Side-chain substitutions in a minibinder against a Burkholderiaceae bacteriophage protein

The target is a bacteriophage protein from Burkholderiaceae, possibly a single domain of it.

Target sequence: MPRRPEVIIKQARERIERIRETLNAIDYLCSGTLLERMKVCGKPGCRCAQDPDARHGPYYEWGHMKGGKLVHRTVSPKQAAVLRHAIANYRKAKKLMQEWEDETERLIDAEAPRKP

Starting minibinder: GEEEIKRDIEFARRLYEEMARIIDRLLNEGGSMSKEEKEDLLEELADKAYYFGAVLKRLAAAQ

Predicted complex (target, then binder):
């Protein structure tokens, strides 16, 4: 049984308000991707080339778009921790914006007459 | 220059290696993952694929 339009609209508005509240709680936001790796140094006599457990690191790298251009650079372990959090928030925000679009469409569709 | 091109190729290699690890995890552990866990991992994979494509486009433009 299809719901009445005023019920659909009310429920969509309530879901939108919850989405807005969740977005408002996000603190740090960064797009991009974070990479972690161990490296060999190439120095004579260093064990890092022969022993995987003696490799140097971890090293962190952040790739992102800045002004429409790809940038990628090494970041500190402290910076990587903030970036991991901020990138996770970015993914969450994208999902919430998609949900917000979906609820807005429900409102729009509820305003239109249905075809038989 | 050649140094920037080498940096970009190395970045592409690292992205490829991380994507491969994500795919391996999906293949080996996918049956024990929740739907939400799989979706999160696929989104991470999609993000890395985007930056892999971006670096390849830049490399192609550098000729």
């Amino acid at each position: 049984m299809p719901r009445r339009p005023e019920v659909i609209i009310k429920q969509a508005r309530e879901r939108i308000e919850r989405i807005r509240e969740t977005l408002n709680a996000i603190d740090y936001l960064c797009s991009g991707t974070l990479l972690e790796r161990m490296k060999v140094c190439g120095k004579p006599g260093c064990r890092c080339a022969q022993d995987p457990d003696a490799r140097h690191g971890p090293y962190y790298e952040w790739g992102h778009m800045k002004g429409g251009k790809l940038v990628h650079r090494t970041v500190s372990p402290k910076q990587a921790a903030v970036l991991r959090h901020a990138i996770a928030n970015y993914r969450k925000a994208k999902k919430l914006m998609q949900e917000w679009e979906d609820e807005t469409e429900r409102l729009i569709d509820a305003e239109a007459p249905r075809k038989p | 220059g050649e140094e920037e091109i080498k940096r970009d190729i190395e970045f592409a290699r690292r992205l490829y290696e991380e994507m491969a690890r994500i795919i391996d995890r999906l293949l080996n552990e996918g049956g024990s993952m929740s739907k939400e866990e799989k979706e999160d991992l696929l989104e991470e994979l999609a993000d890395k694929a985007y930056y892999f494509g971006a670096v390849l486009k830049r490399l192609a433009a550098a000729q």

All structures and binding outcomes here are model predictions, with no assay behind them.

The 63-residue binder lays two helices against the target. From the first, D8, F11, R14, L15 and E18 meet a strand surface that includes target L35, R37, E61 and H72. From the second, K48, Y50, Y51, V55 and R58 cover the area around target T33, M65 and L70, while E43 and D47 pair with K95 and R91 on a target helix. Each round makes substitutions in the working design, the best binder so far, and is judged against it.

1. R7H/Y51P/A54P replaces R7 and A54, which graze target H72 and L70 respectively, and Y51, which lies across target G32, T33, G63, H64, M65 and L70. The predicted loss is large, and no reliable pose emerges. Two prolines probably disrupt the second helix, besides removing a broad aromatic contact.

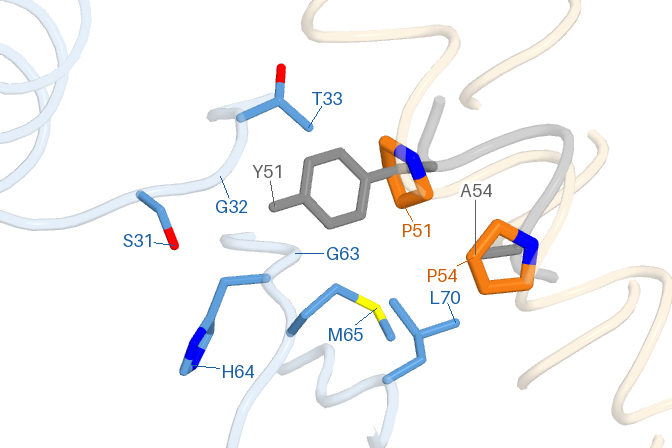
Y51P/A54P near target T33, M65 and L70, with old side chains gray, new ones orange and target residues blue. Throughout, dashed lines are the polar contacts of just the one model drawn; a bond that most other predictions lack is treated as absent in the text.

2. D8E/D47T alters a hydrogen bond donor's partner, D8 at target H72, and a salt bridge, D47 to target R91. It is predicted to be severely damaging, leaving the binder's placement uncertain. Glutamate may overreach the histidine, and threonine cannot supply the charge.

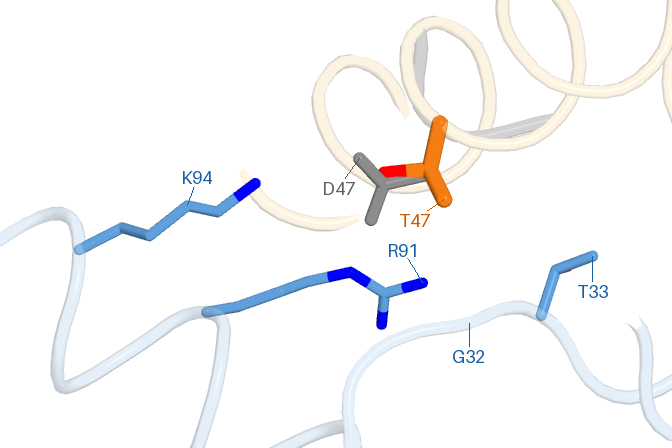
D47T near target R91 and K94, with the variant laid onto the earlier pose.

3. D8A/F11W/E43M changes the partners of target H72 and K95, along with the ring resting on target L35, E61, L70 and H72. A large predicted loss follows, with no dependable pose. Removing two interacting carboxylates could explain it, so tryptophan cannot be judged separately.

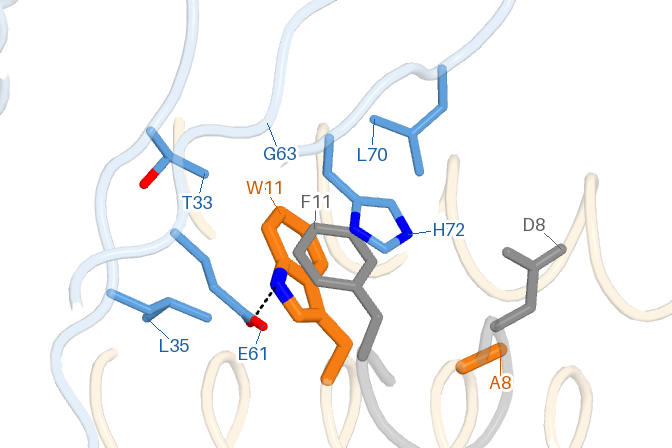
F11W/D8A beside target L35, E61, L70 and H72.

4. E43W/Y51T/V55W replaces the salt bridge to target K95, the broadly packed tyrosine and a valine on target L70. The combination is predicted to be damaging. W43 rests against K95 and W55 spreads over target G63, H64, L70 and H72, but T51 only brushes target T33. Bulk at 55 apparently fails to compensate for the missing ring and charge.

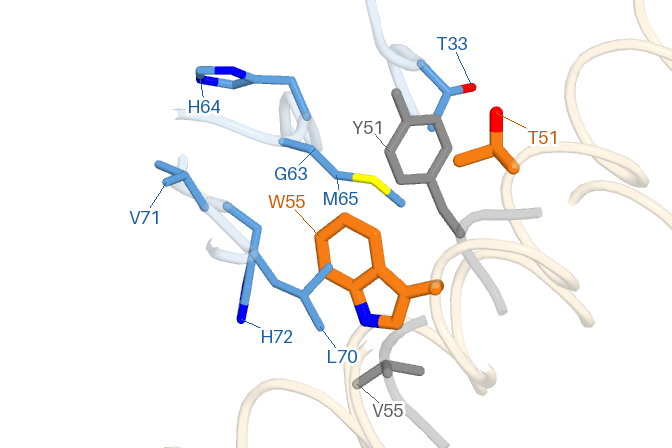
Y51T/V55W near target T33, G63, L70 and H72.

5. L15W/Y51N/R58V alters L15 on target L35, the tyrosine again, and R58, which lies along target L70 and hydrogen-bonds to its backbone. The result is a predicted loss. W15 shifts to target T33 and V58 to target M65, while N51 makes no lasting contact. Asparagine is probably too small and polar to cover the tyrosine's patch.

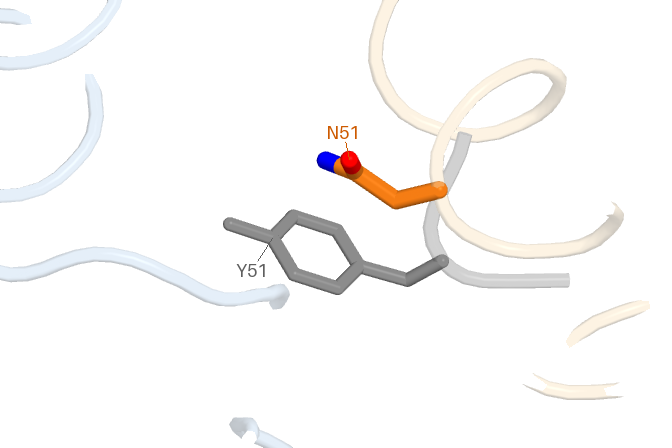
Y51N, with the old binder laid onto the new pose and no target residue close enough to draw.

6. R7L/L15Y/Y51H changes residues by target H72, on target L35 and across the patch around target G63. This is predicted to be damaging. H51 keeps part of that patch, and L7 has no stable partner. Y15 hydrogen-bonds to H72 while binder D8 stops doing so, suggesting that the larger ring unsettles existing contacts.

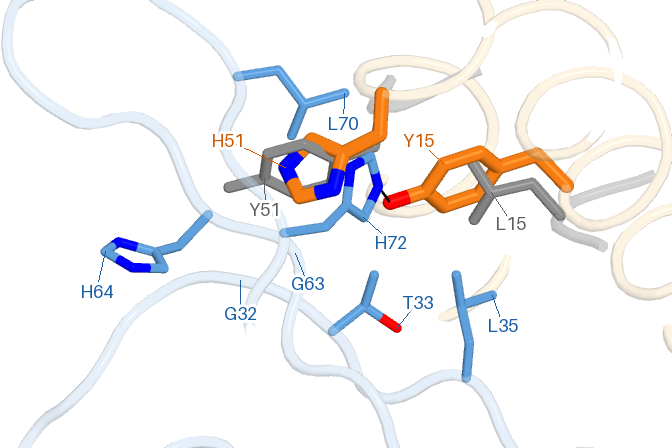
Y51H/L15Y near target G32, L35, G63, L70 and H72.

7. E43P/D47E/K48R alters the salt bridges to target K95 and R91, and the lysine that hydrogen-bonds to target T33 and the L34 backbone. A predicted loss results, without a trustworthy pose. Proline may distort the helix, and the other replacements keep their charge but change their reach.

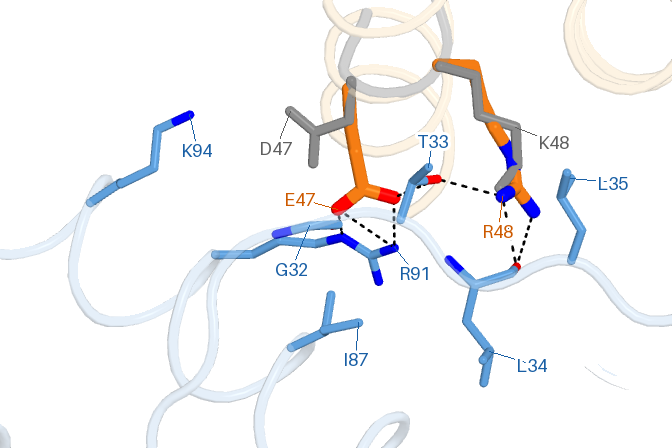
D47E/K48R near target T33, L34, R91 and K94.

8. R7L/R58M removes the arginines that skim target H72 and hold target L70. The pair is predicted to be tolerated but offers no clear gain, so the starting binder remains the working design. M58 lies against target K69 and L70. Its long side chain may preserve enough packing to make the backbone hydrogen bond dispensable.

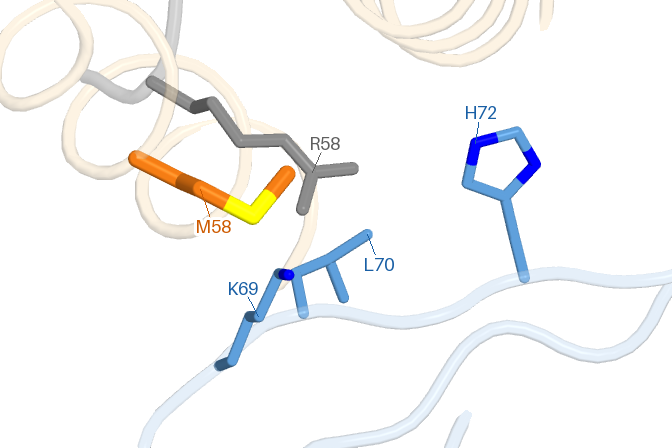
R58M beside target K69, L70 and H72.

9. R7S/E44D shortens two residues in marginal contact with target H72 and R91, respectively. It is predicted to be advantageous and becomes the working design. S7 stays peripheral, whereas D44 packs against R91 and forms a salt bridge with it. The shorter acid plausibly places its charge better, although serine may also contribute.

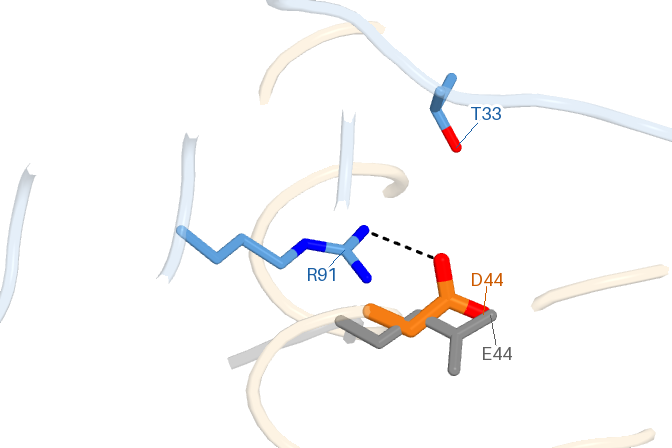
E44D beside target R91 and T33.

10. D8E/K48L/Y50W changes the hydrogen-bonding partners of target H72, T33 and L34, plus a tyrosine now only grazing target M65. The predicted loss is large. E8 still bonds to H72 and W50 rests on M65, but L48 merely packs against T33. Losing lysine's hydrogen bonds is a likely cost, as is the contact that binder F11 loses with target L35.

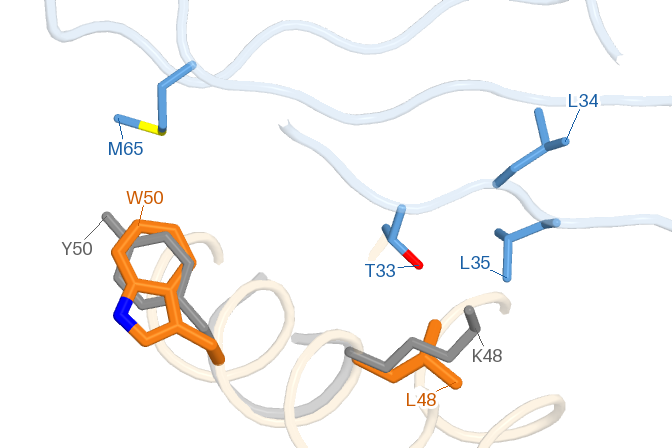
K48L/Y50W near target T33, L34, L35 and M65.

11. E10S/F11W/E43D replaces a glutamate with no persistent contact, the ring on target L35, E61, L70 and H72, and an acid now paired with target K94. This brings a predicted gain, and all three are carried forward. W11 covers target G63, L70 and H72, D43 pairs with target K95, and S10 remains free. The larger ring may fill space over the glycine, here with D8 and an acid at 43 retained, unlike round 3.

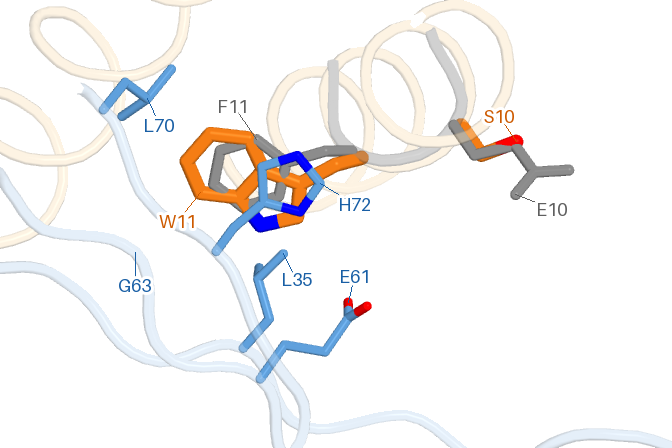
F11W/E10S near target G63, L70 and H72.

12. W11Y/K48M/A54L alters the ring over target G63, the lysine bonded to target T33 and L34, and an alanine just reaching target L70. It is predicted to be damaging. Y11 leaves G63 and L70 for target L35 and E61, M48 packs without hydrogen bonding, and L54 meets target M65. The added hydrophobic contact seems insufficient compensation, and binder D43 also loses its salt bridge.

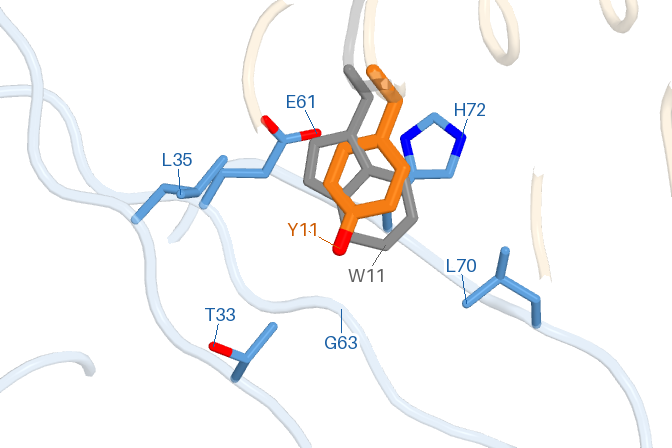
W11Y among target L35, E61, G63, L70 and H72.

13. S7Y/L15F/R58M changes residues beside target H72, on target L35 and along target L70. The trio is predicted to be strongly damaging. Y7 takes over the L70 backbone bond, M58 retains only glancing contacts, and F15 touches target T33 and L35. Binder D8 loses H72 and binder W11 loses target G63 and L70, suggesting that the new rings displace the first helix.

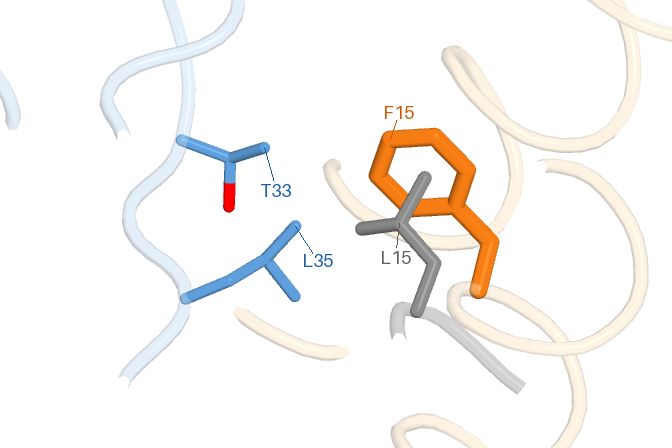
L15F beside target T33 and L35.

14. R14T/R58A replaces R14, which pairs with target E61 but lies against the like-charged target R37, and R58 on target L70. A large predicted loss ensues. T14 packs against target L35 and hydrogen-bonds to R37, while A58 loses touch with the target. Uncovering L70 may contribute, but the contacts do not explain the size of the loss.

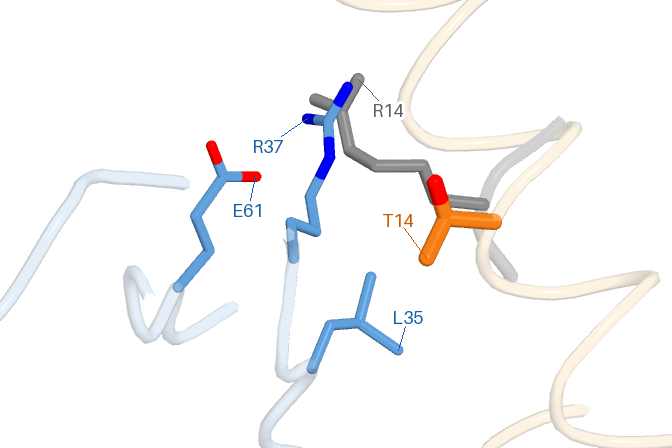
R14T near target L35, R37 and E61.

15. L15F/D43N enlarges the residue on target L35 and neutralizes the partner of target K95. The predicted loss is large, and no convincing pose is found. Crowding at 15, the missing charge, or both could be responsible.

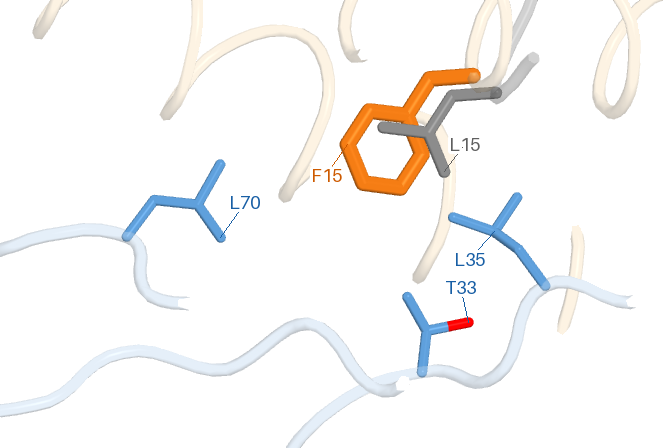
L15F near target T33, L35 and L70.

16. D43I/R58A replaces the acid paired with target K95 and the arginine on target L70. It is predicted to be damaging. I43 still packs against target R91 but cannot form a salt bridge, and A58 makes no sustained contact. Both ends of this helical face probably lose some hold.

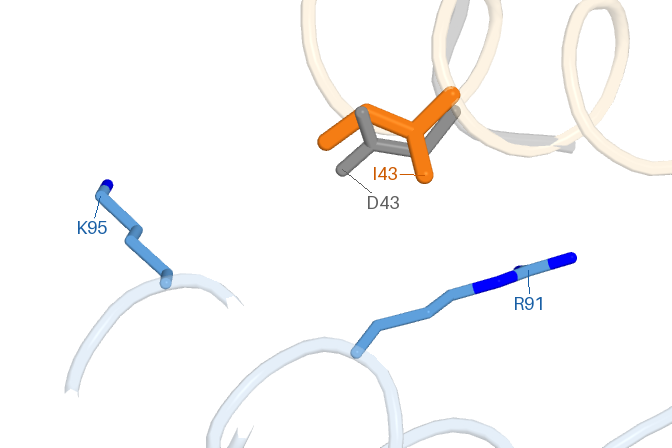
D43I beside target R91 and K95.

17. I9T/R14G/D24H changes two residues without regular target contacts and the arginine lying between target R37 and E61. The result is a predicted gain, and it becomes the working design. T9 and H24 stay clear of the target, G14 only grazes it, and binder L15 leaves target L35. Binder S10 now hydrogen-bonds to R37, and binder W11 reaches E61. Relieved charge repulsion may help, though round 14 also removed R14 and lost heavily, in combination with R58A.

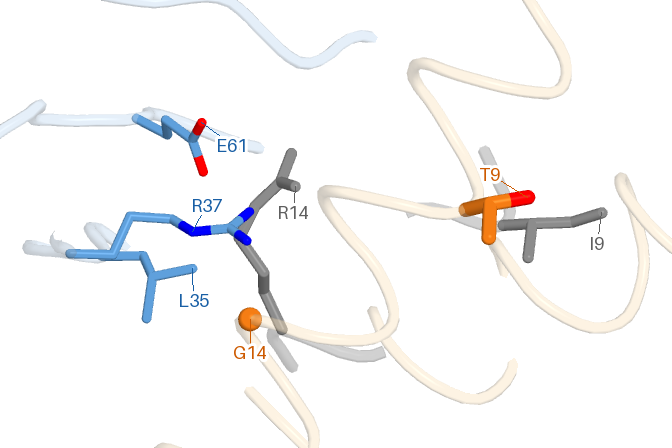
R14G/I9T near target L35, R37 and E61.

The best design overall comes from round 17 and carries R7S/I9T/E10S/F11W/R14G/D24H/E43D/E44D. It shows a large predicted gain over the start, with a confidently modelled interface.

Final sequence: GEEEIKSDTSWARGLYEEMARIIHRLLNEGGSMSKEEKEDLLDDLADKAYYFGAVLKRLAAAQ

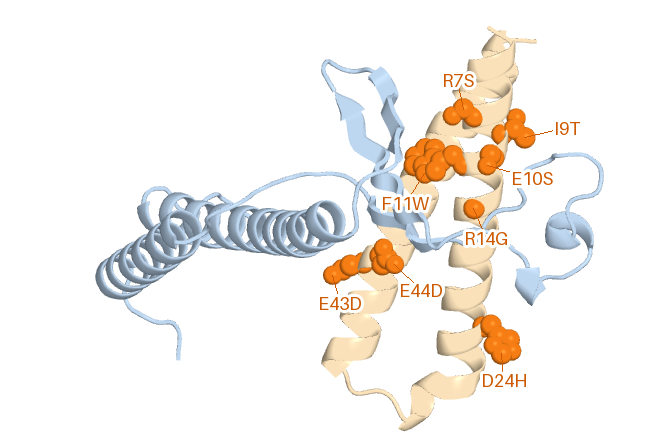
The final complex, with the target pale blue, the binder pale orange and side chains that differ from the start as orange spheres.

No substitution was tested alone, so preferences at individual positions remain inferences. The predictions favor two aromatic anchors on the target's strands: tryptophan at binder position 11, over target E61, G63, L70 and H72, and tyrosine at 51, across target G32, T33, H64, M65 and L70. Around them, they favor aspartate at 8 for target H72, serine at 10 for target R37, and lysine at 48 for target T33 and the L34 backbone. Aspartates at 43, 44 and 47 complement target K95 and R91. Binder E18 rests on target L35, while V55 and a long side chain at 58 cover target L70.

The predictions disfavor proline in the second helix, aromatic residues at 15, smaller residues at 51, short side chains at 58, and removal of the charge at 43, 47 or 48. More tentatively, they favor keeping positive charge at 14 away from target R37.